Biochemist: This site offers exposed greasy side chains among backbone carbonyls and polar groups, so a binder must cover the former without stranding the latter. The target is a nuclear transport factor 2 family protein from Actinomycetes.

Its sequence is: MTAITGSAQKIADEFVRAWLGGNIDEALSFVSEGIVCEAPNGRFEGLERYRQFLEPFTSTLISSSVIGVLGDDTHAATVYTTETPFAKDFRGIDYLTLENGKITHILSVFDLSPLIQAGGNPQH

The starting minibinder is: DVELIEALPEDIKELVKEAKKEGKNEEALRIIEKKVEELKKKIKKVKNEKEKKELAGKAFLLYVVFQMLQNQ

Predicted starting complex, target first:
């Protein structure tokens, strides 16, 4: 049972479930054309660059779960876990800033170590 | 850096190392980008979903390395 208490939190919940489910166009419908995403692997400005960041990852998903969504009217955090070919439990957090009902900034947090180590022939 | 280059597929690793040694950073990035495009084409042809996901994982990892090297 989840209580939703803010407009940013409501949008964030729809956003994360859309892209984890592979519905990239739906996810991008919540995102501003002037989006800036900052992540461990780079800075992605604009919808085209953000799609290029997001879509390759979502293509890898074997399964996914939303751990939690917290926020108010202007900011939200989405916490998720995934199963991918390179990690059984690959987790991430997106800290979202919203303006006028659209996501304008994303701070994406995830551990690069499994991604770099995957090139070294892990036995799992 | 060295860890990033070592994460590359074996078939392009030495080409990228050589380009980086000569200071040809844009050439190194083009080699990686070409490999990403090759993987994307392969993904379109594969019907087995497990194999498709494995190829998508490789493409994603390679794209992550590309972006990190680009920011150097």
């Amino acid at each position: 049972m989840t209580a939703i208490t803010g407009s940013a939190q409501k949008i964030a919940d729809e956003f994360v479930r859309a892209w984890l489910g592979g519905n990239i166009d739906e996810a991008l419908s919540f995102v501003s054309e002037g989006i800036v995403c900052e992540a461990p692997n780079g800075r992605f400005e604009g919808l085209e660059r953000y799609r290029q960041f997001l879509e390759p990852f979502t293509s890898t998903l074997i399964s996914s779960s939303v751990i939690g969504v917290l926020g108010d009217d202007t900011h939200a955090a989405t916490v998720y876990t995934t199963e991918t070919p390179f990690a059984k439990d690959f987790r991430g957090i997106d800290y979202l800033t919203l303006e006028n009902g659209k996501i304008t900034h994303i701070l994406s947090v995830f551990d690069l170590s499994p991604l770099i180590q995957a090139g070294g022939n892990p036995q799992h | 850096d060295v860890e990033l280059i070592e994460a590359l597929p074996e078939d392009i690793k030495e080409l990228v190392k050589e380009a980086k040694k000569e200071g040809k950073n844009e050439e190194a990035l083009r080699i990686i980008e070409k490999k990403v495009e090759e993987l994307k084409k392969k993904i379109k042809k594969v019907k087995n979903e497990k194999e498709k996901k494995e190829l998508a994982g490789k493409a994603f990892l390679l794209y992550v390395v590309f972006q990190m090297l680009q920011n150097q």

How do they meet?

Structural biologist: Mainly through the binder's fourth helix. Every structure and binding outcome here is predicted rather than measured.

Biochemist: What does the binder swap F60Y do?

Structural biologist: F60, on that helix, rests against target P56, F57, T60, F86 and L115. Computed binding goes up, making this the current lead. Tyrosine keeps the same partners while nearby contacts shift, so the hydroxyl's contribution is unclear.

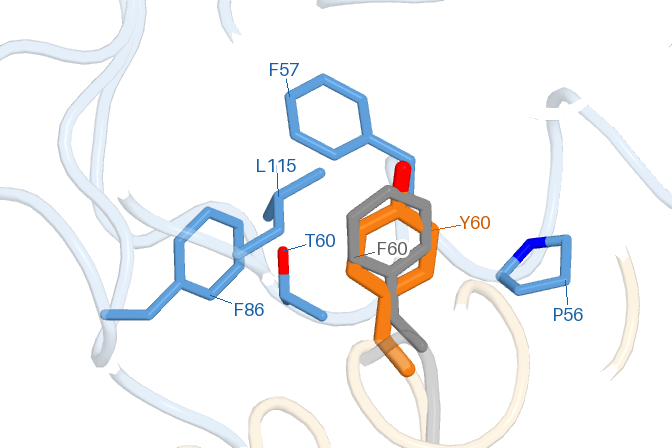
F60Y beside target P56, F57, T60, F86 and L115, with the old side chain gray, the new one orange and the target blue. Throughout, dashed lines are the polar contacts of just the one model drawn; the text goes by what most predictions agree on, which may be fewer bonds.

Biochemist: And V36I?

Structural biologist: V36, in the third helix, has no lasting contact with the target. Computed binding rises sharply, and the swap is kept. Isoleucine makes no steady contact either, but binder V64 now reaches target L112. The extra carbon may improve the binder's internal packing, though the contacts don't establish that.

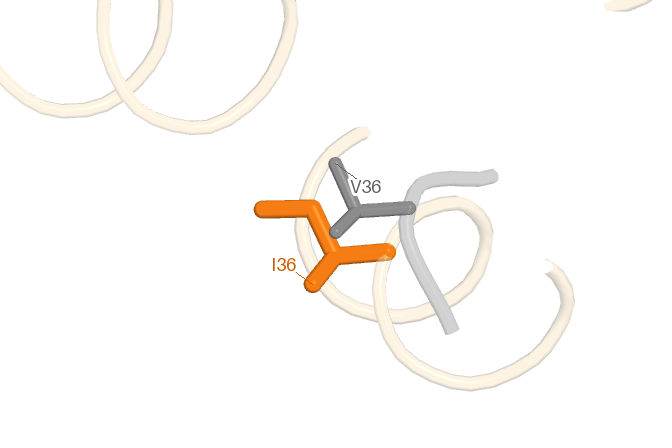
V36I, with no target residue near enough to draw.

Biochemist: What about K53W?

Structural biologist: K53, on the fourth helix, hydrogen-bonds to the backbone of target S59 and L61 and lies against target T60 and L61. The swap is expected to hurt badly. Tryptophan touches target I62 and P85 instead, which probably cannot repay the lost hydrogen bonds.

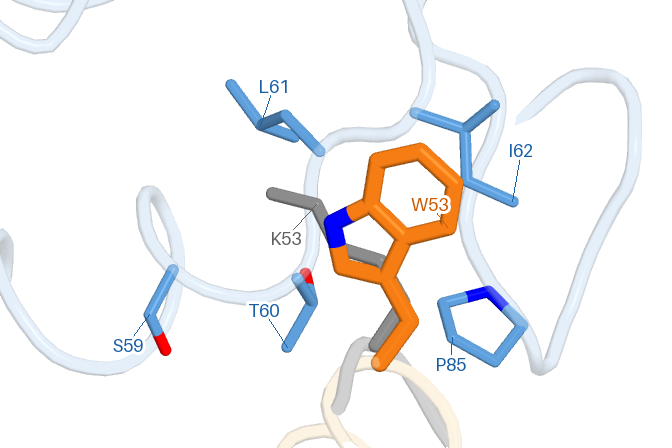
K53W with target S59, T60, L61, I62 and P85.

Biochemist: Y60F together with V64F?

Structural biologist: Y60 covers the patch around target F57, and V64, a turn along, meets target L112 and L115. Computed binding falls steeply. F60 keeps the patch, and F64 adds target N41 and F110. Crowding may compound the loss of tyrosine, but the swaps' shares aren't separated.

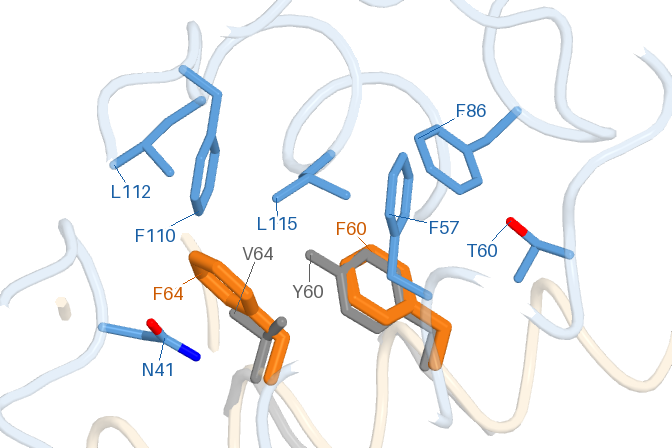
Y60F and V64F with target N41, F57, F86, F110, L112 and L115.

Biochemist: And L4E with Y60F?

Structural biologist: L4, in the first helix, leans on target I116, while Y60 occupies its patch. Computed binding goes far down, and no reliable pose emerges. A charge beside greasy I116 could be costly, but L4E never appears alone.

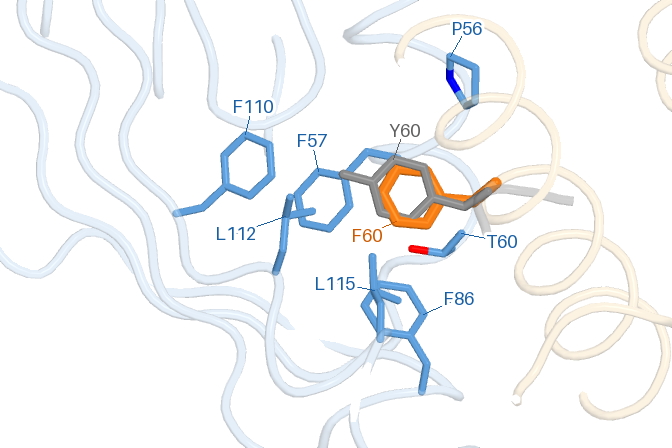
Y60F with target P56, F57, T60, F86 and L115.

Biochemist: How does Y60L fare?

Structural biologist: The tyrosine touches target P56, F57, T60, F86 and L115. Leucine is expected to hurt. It reaches the same residues, but perhaps fills the space less well than a flat ring.

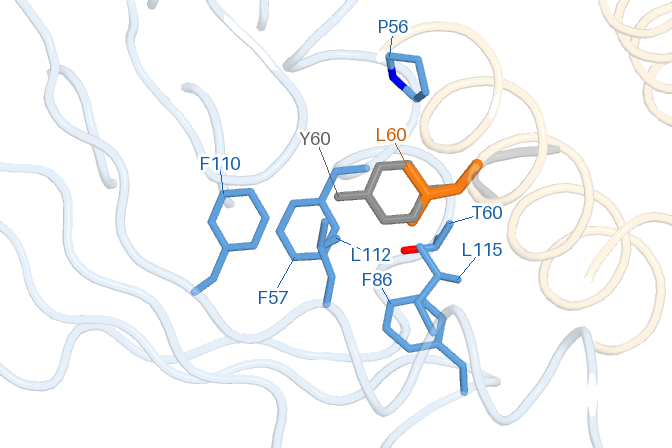
Y60L among target P56, F57, T60, F86 and L115.

Biochemist: What about L15K?

Structural biologist: L15, in the second helix, has no stable target partner. Computed binding is about unchanged, so the current lead stands. Lysine finds no partner either, which may explain the indifference.

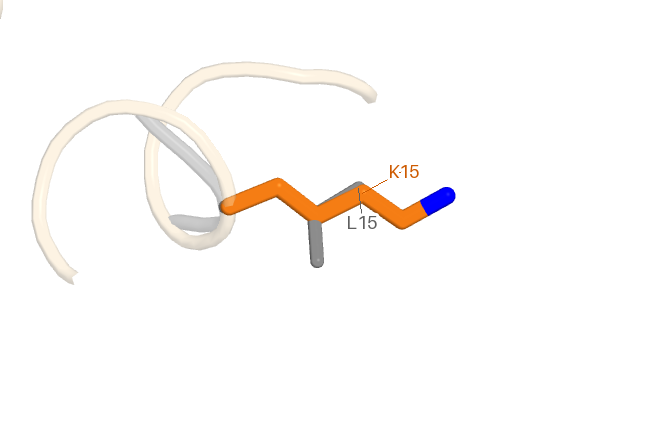
L15K, with no target residue close enough to show.

Biochemist: And L15K with Q70E?

Structural biologist: Neither L15 nor Q70, near the fourth helix's end, steadily touches the target. The pair is expected to help, and both swaps join the current lead. E70 forms a salt bridge with target R49. Since L15K alone is neutral, that charge pairing probably supplies the gain.

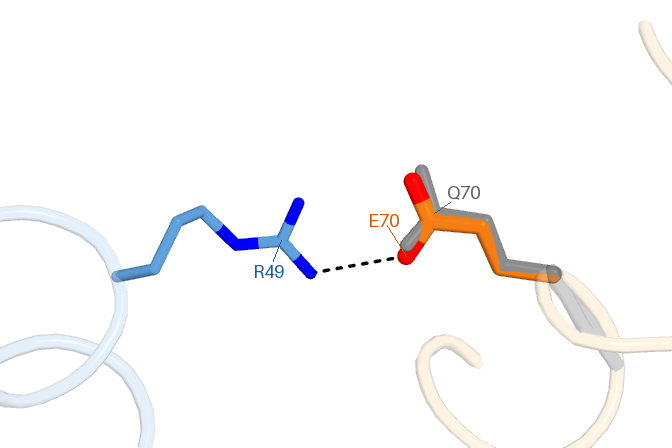
Q70E with target R49.

Biochemist: What happens with Y63L?

Structural biologist: Y63, on the fourth helix, lies against target P56. Computed binding goes down. Leucine still touches the proline, but binder Q67 loses its hydrogen bond to the backbone of target Q52. Aromatic faces suit proline rings, so tyrosine may seat the helix better.

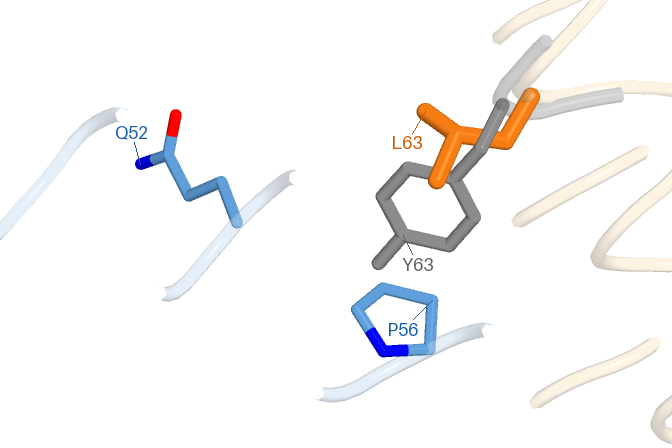
Y63L with target Q52 and P56.

Biochemist: And L61H on the binder?

Structural biologist: Binder L61, midway along that helix, nestles against target L115, G119 and G120. Computed binding drops sharply. Histidine hydrogen-bonds to the backbone of L115 but gives up the packing, and binder V64 loses target L112. This ring is probably too polar here.

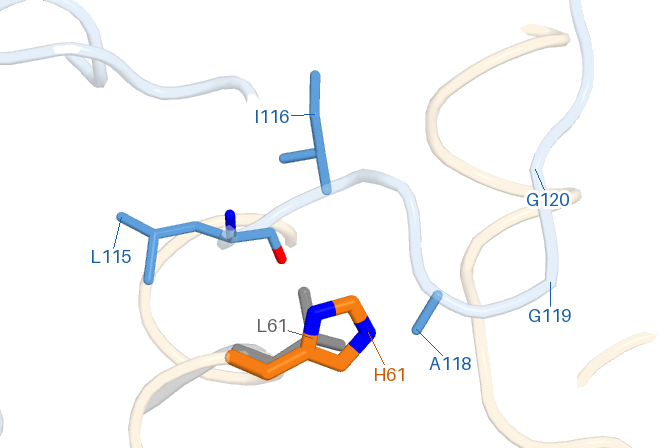
L61H with target L115, I116, A118, G119 and G120.

Biochemist: K53E with K58N?

Structural biologist: K53 bonds to the backbone of target S59 and L61, while K58 shares a backbone-to-backbone hydrogen bond with target G120. This variant is expected to hurt greatly. E53 merely touches target I62, and N58 has no steady partner. Glutamate cannot donate hydrogen bonds to carbonyls, a plausible cause, though either swap could contribute.

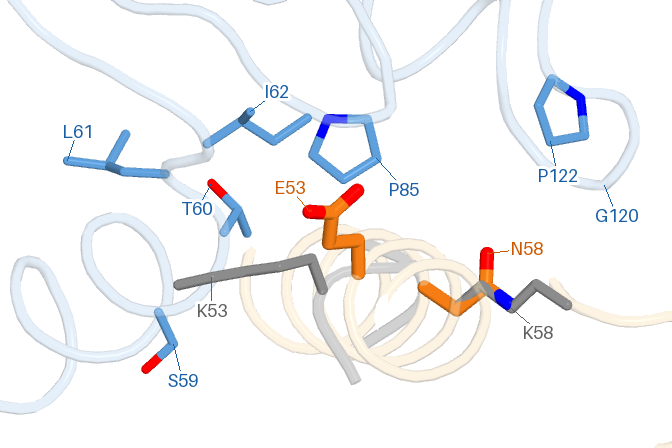
K53E and K58N with target S59, T60, L61, I62 and G120.

Biochemist: What does L61Y do?

Structural biologist: The leucine sits against target L115, G119 and G120. Computed binding holds about level, and the current lead keeps leucine. Tyrosine covers target L115, I116 and G119, while binder A7 loses I116, apparently an even trade.

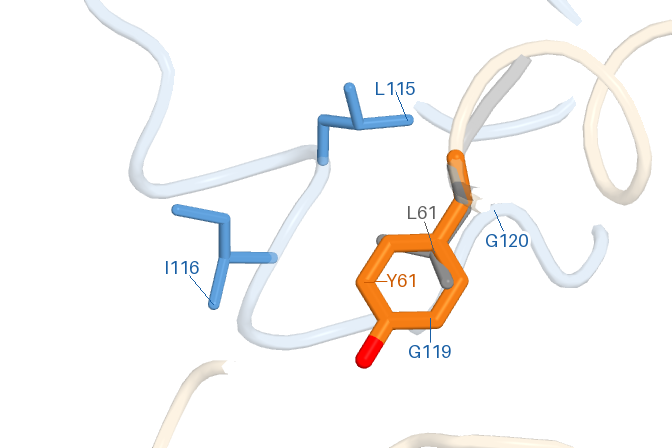
L61Y with target L115, I116, G119 and G120.

Biochemist: And Y60I?

Structural biologist: Y60 lies in the patch around target F57 and F86. Computed binding goes down a long way. There is no trustworthy pose to inspect, but isoleucine lacks the ring and branches close to the backbone, which may fit poorly.

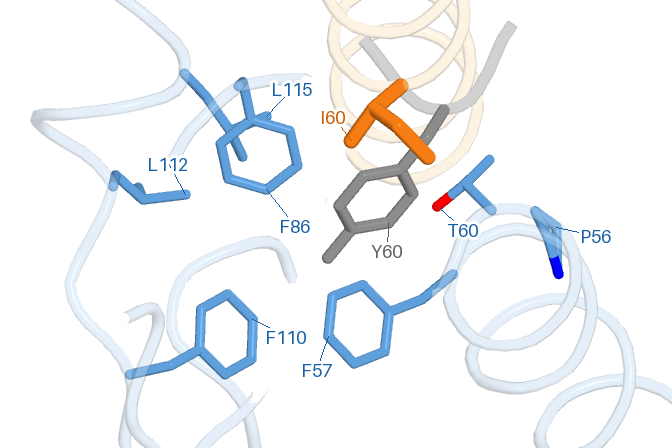
Y60I with target P56, F57, T60, F86 and L115.

Biochemist: How about L61V?

Structural biologist: Binder L61 spans target L115, G119 and G120. Valine is expected to hurt severely. It retains only L115, and binder V64 loses target L112. Though greasy, valine seems too short to reach the glycines.

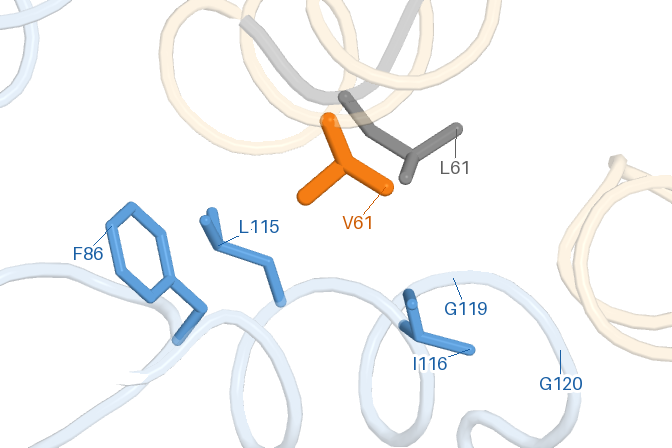
L61V with target F86, L115, I116, G119 and G120.

Biochemist: K53W together with Q67Y?

Structural biologist: K53 holds the target backbone at S59 and L61. Q67, farther along the helix, rests on target F44 and hydrogen-bonds to target N41 and the Q52 backbone. Computed binding plunges. The pose shifts, with W53 against target I62 and Y67 against target F44, R49 and Q52, and those hydrogen bonds vanish. K53W is very costly alone, so Q67Y can't be judged.

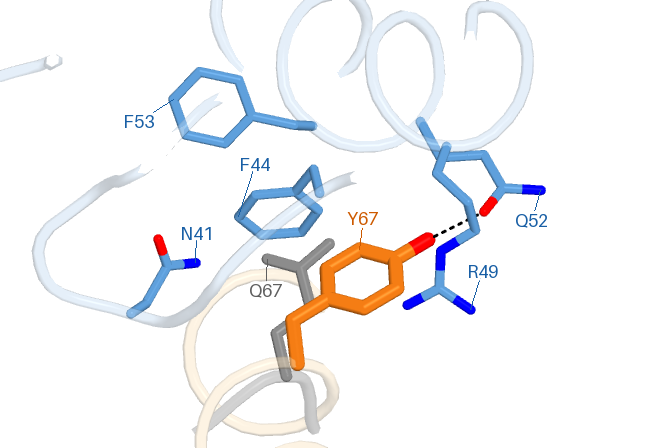
Q67Y with target N41, F44, R49, Q52 and F53.

Biochemist: And L61Y with M68Q?

Structural biologist: Binder L61 meets target L115, G119 and G120, and M68, two turns on, meets target N41 and L112. Computed binding declines. Y61 keeps those partners and adds target I116, while Q68 bonds to the backbone of target P40 and keeps N41 but leaves L112. As L61Y alone is neutral, losing methionine's greasy contact is the likelier cause.

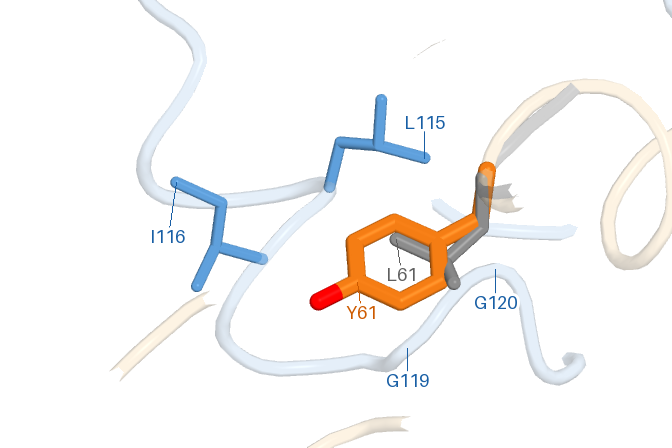
L61Y beside target L115, I116, G119 and G120.

Biochemist: What about Y60L on the current lead?

Structural biologist: Y60 still touches target P56, F57, T60, F86 and L115. Again computed binding goes down. Leucine keeps those neighbors, but binder Q67 loses its bond to the target Q52 backbone. The repeat supports a preference for a ring.

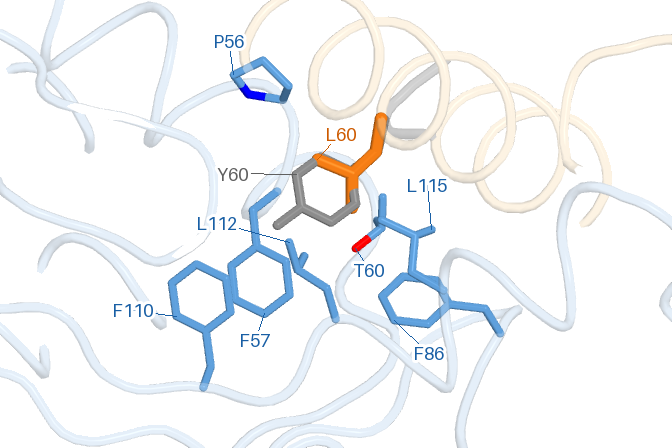
Y60L with target P56, F57, T60, F86 and L115.

Biochemist: Which variant ranks highest overall?

Structural biologist: The one carrying L15K, V36I, F60Y and Q70E, whose computed binding is far above the start's.

Its sequence is: DVELIEALPEDIKEKVKEAKKEGKNEEALRIIEKKIEELKKKIKKVKNEKEKKELAGKAYLLYVVFQMLENQ

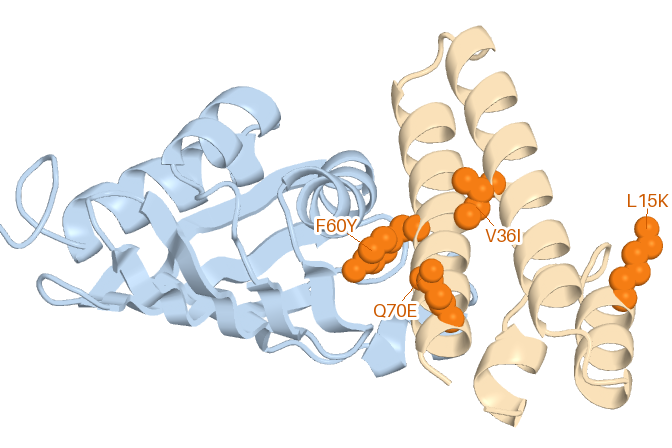
The whole final complex, target pale blue and binder pale orange, with side chains that differ from the start as orange spheres.

Biochemist: So what does this target want from a binder?

Structural biologist: The predictions favor a helix with a greasy center and polar anchors toward its ends. In the center, they prefer tyrosine at binder position 60 against target F57 and F86, leucine or tyrosine at 61 reaching target L115 and G119, and tyrosine at 63 on target P56. Binder V64 and M68 cover target L112, and binder L4 covers target I116.

As anchors, they favor lysine at 53 bonding to the target backbone and glutamate at 70 facing target R49, with binder Q67 adding hydrogen bonds. Away from the interface, they strongly prefer isoleucine to valine at 36. They disfavor leucine or isoleucine at 60, histidine or valine at 61, leucine at 63 and tryptophan at 53, and probably glutamine at 68. Glutamate at 4 or 53 and phenylalanine at 64 are suspect, though only from paired swaps.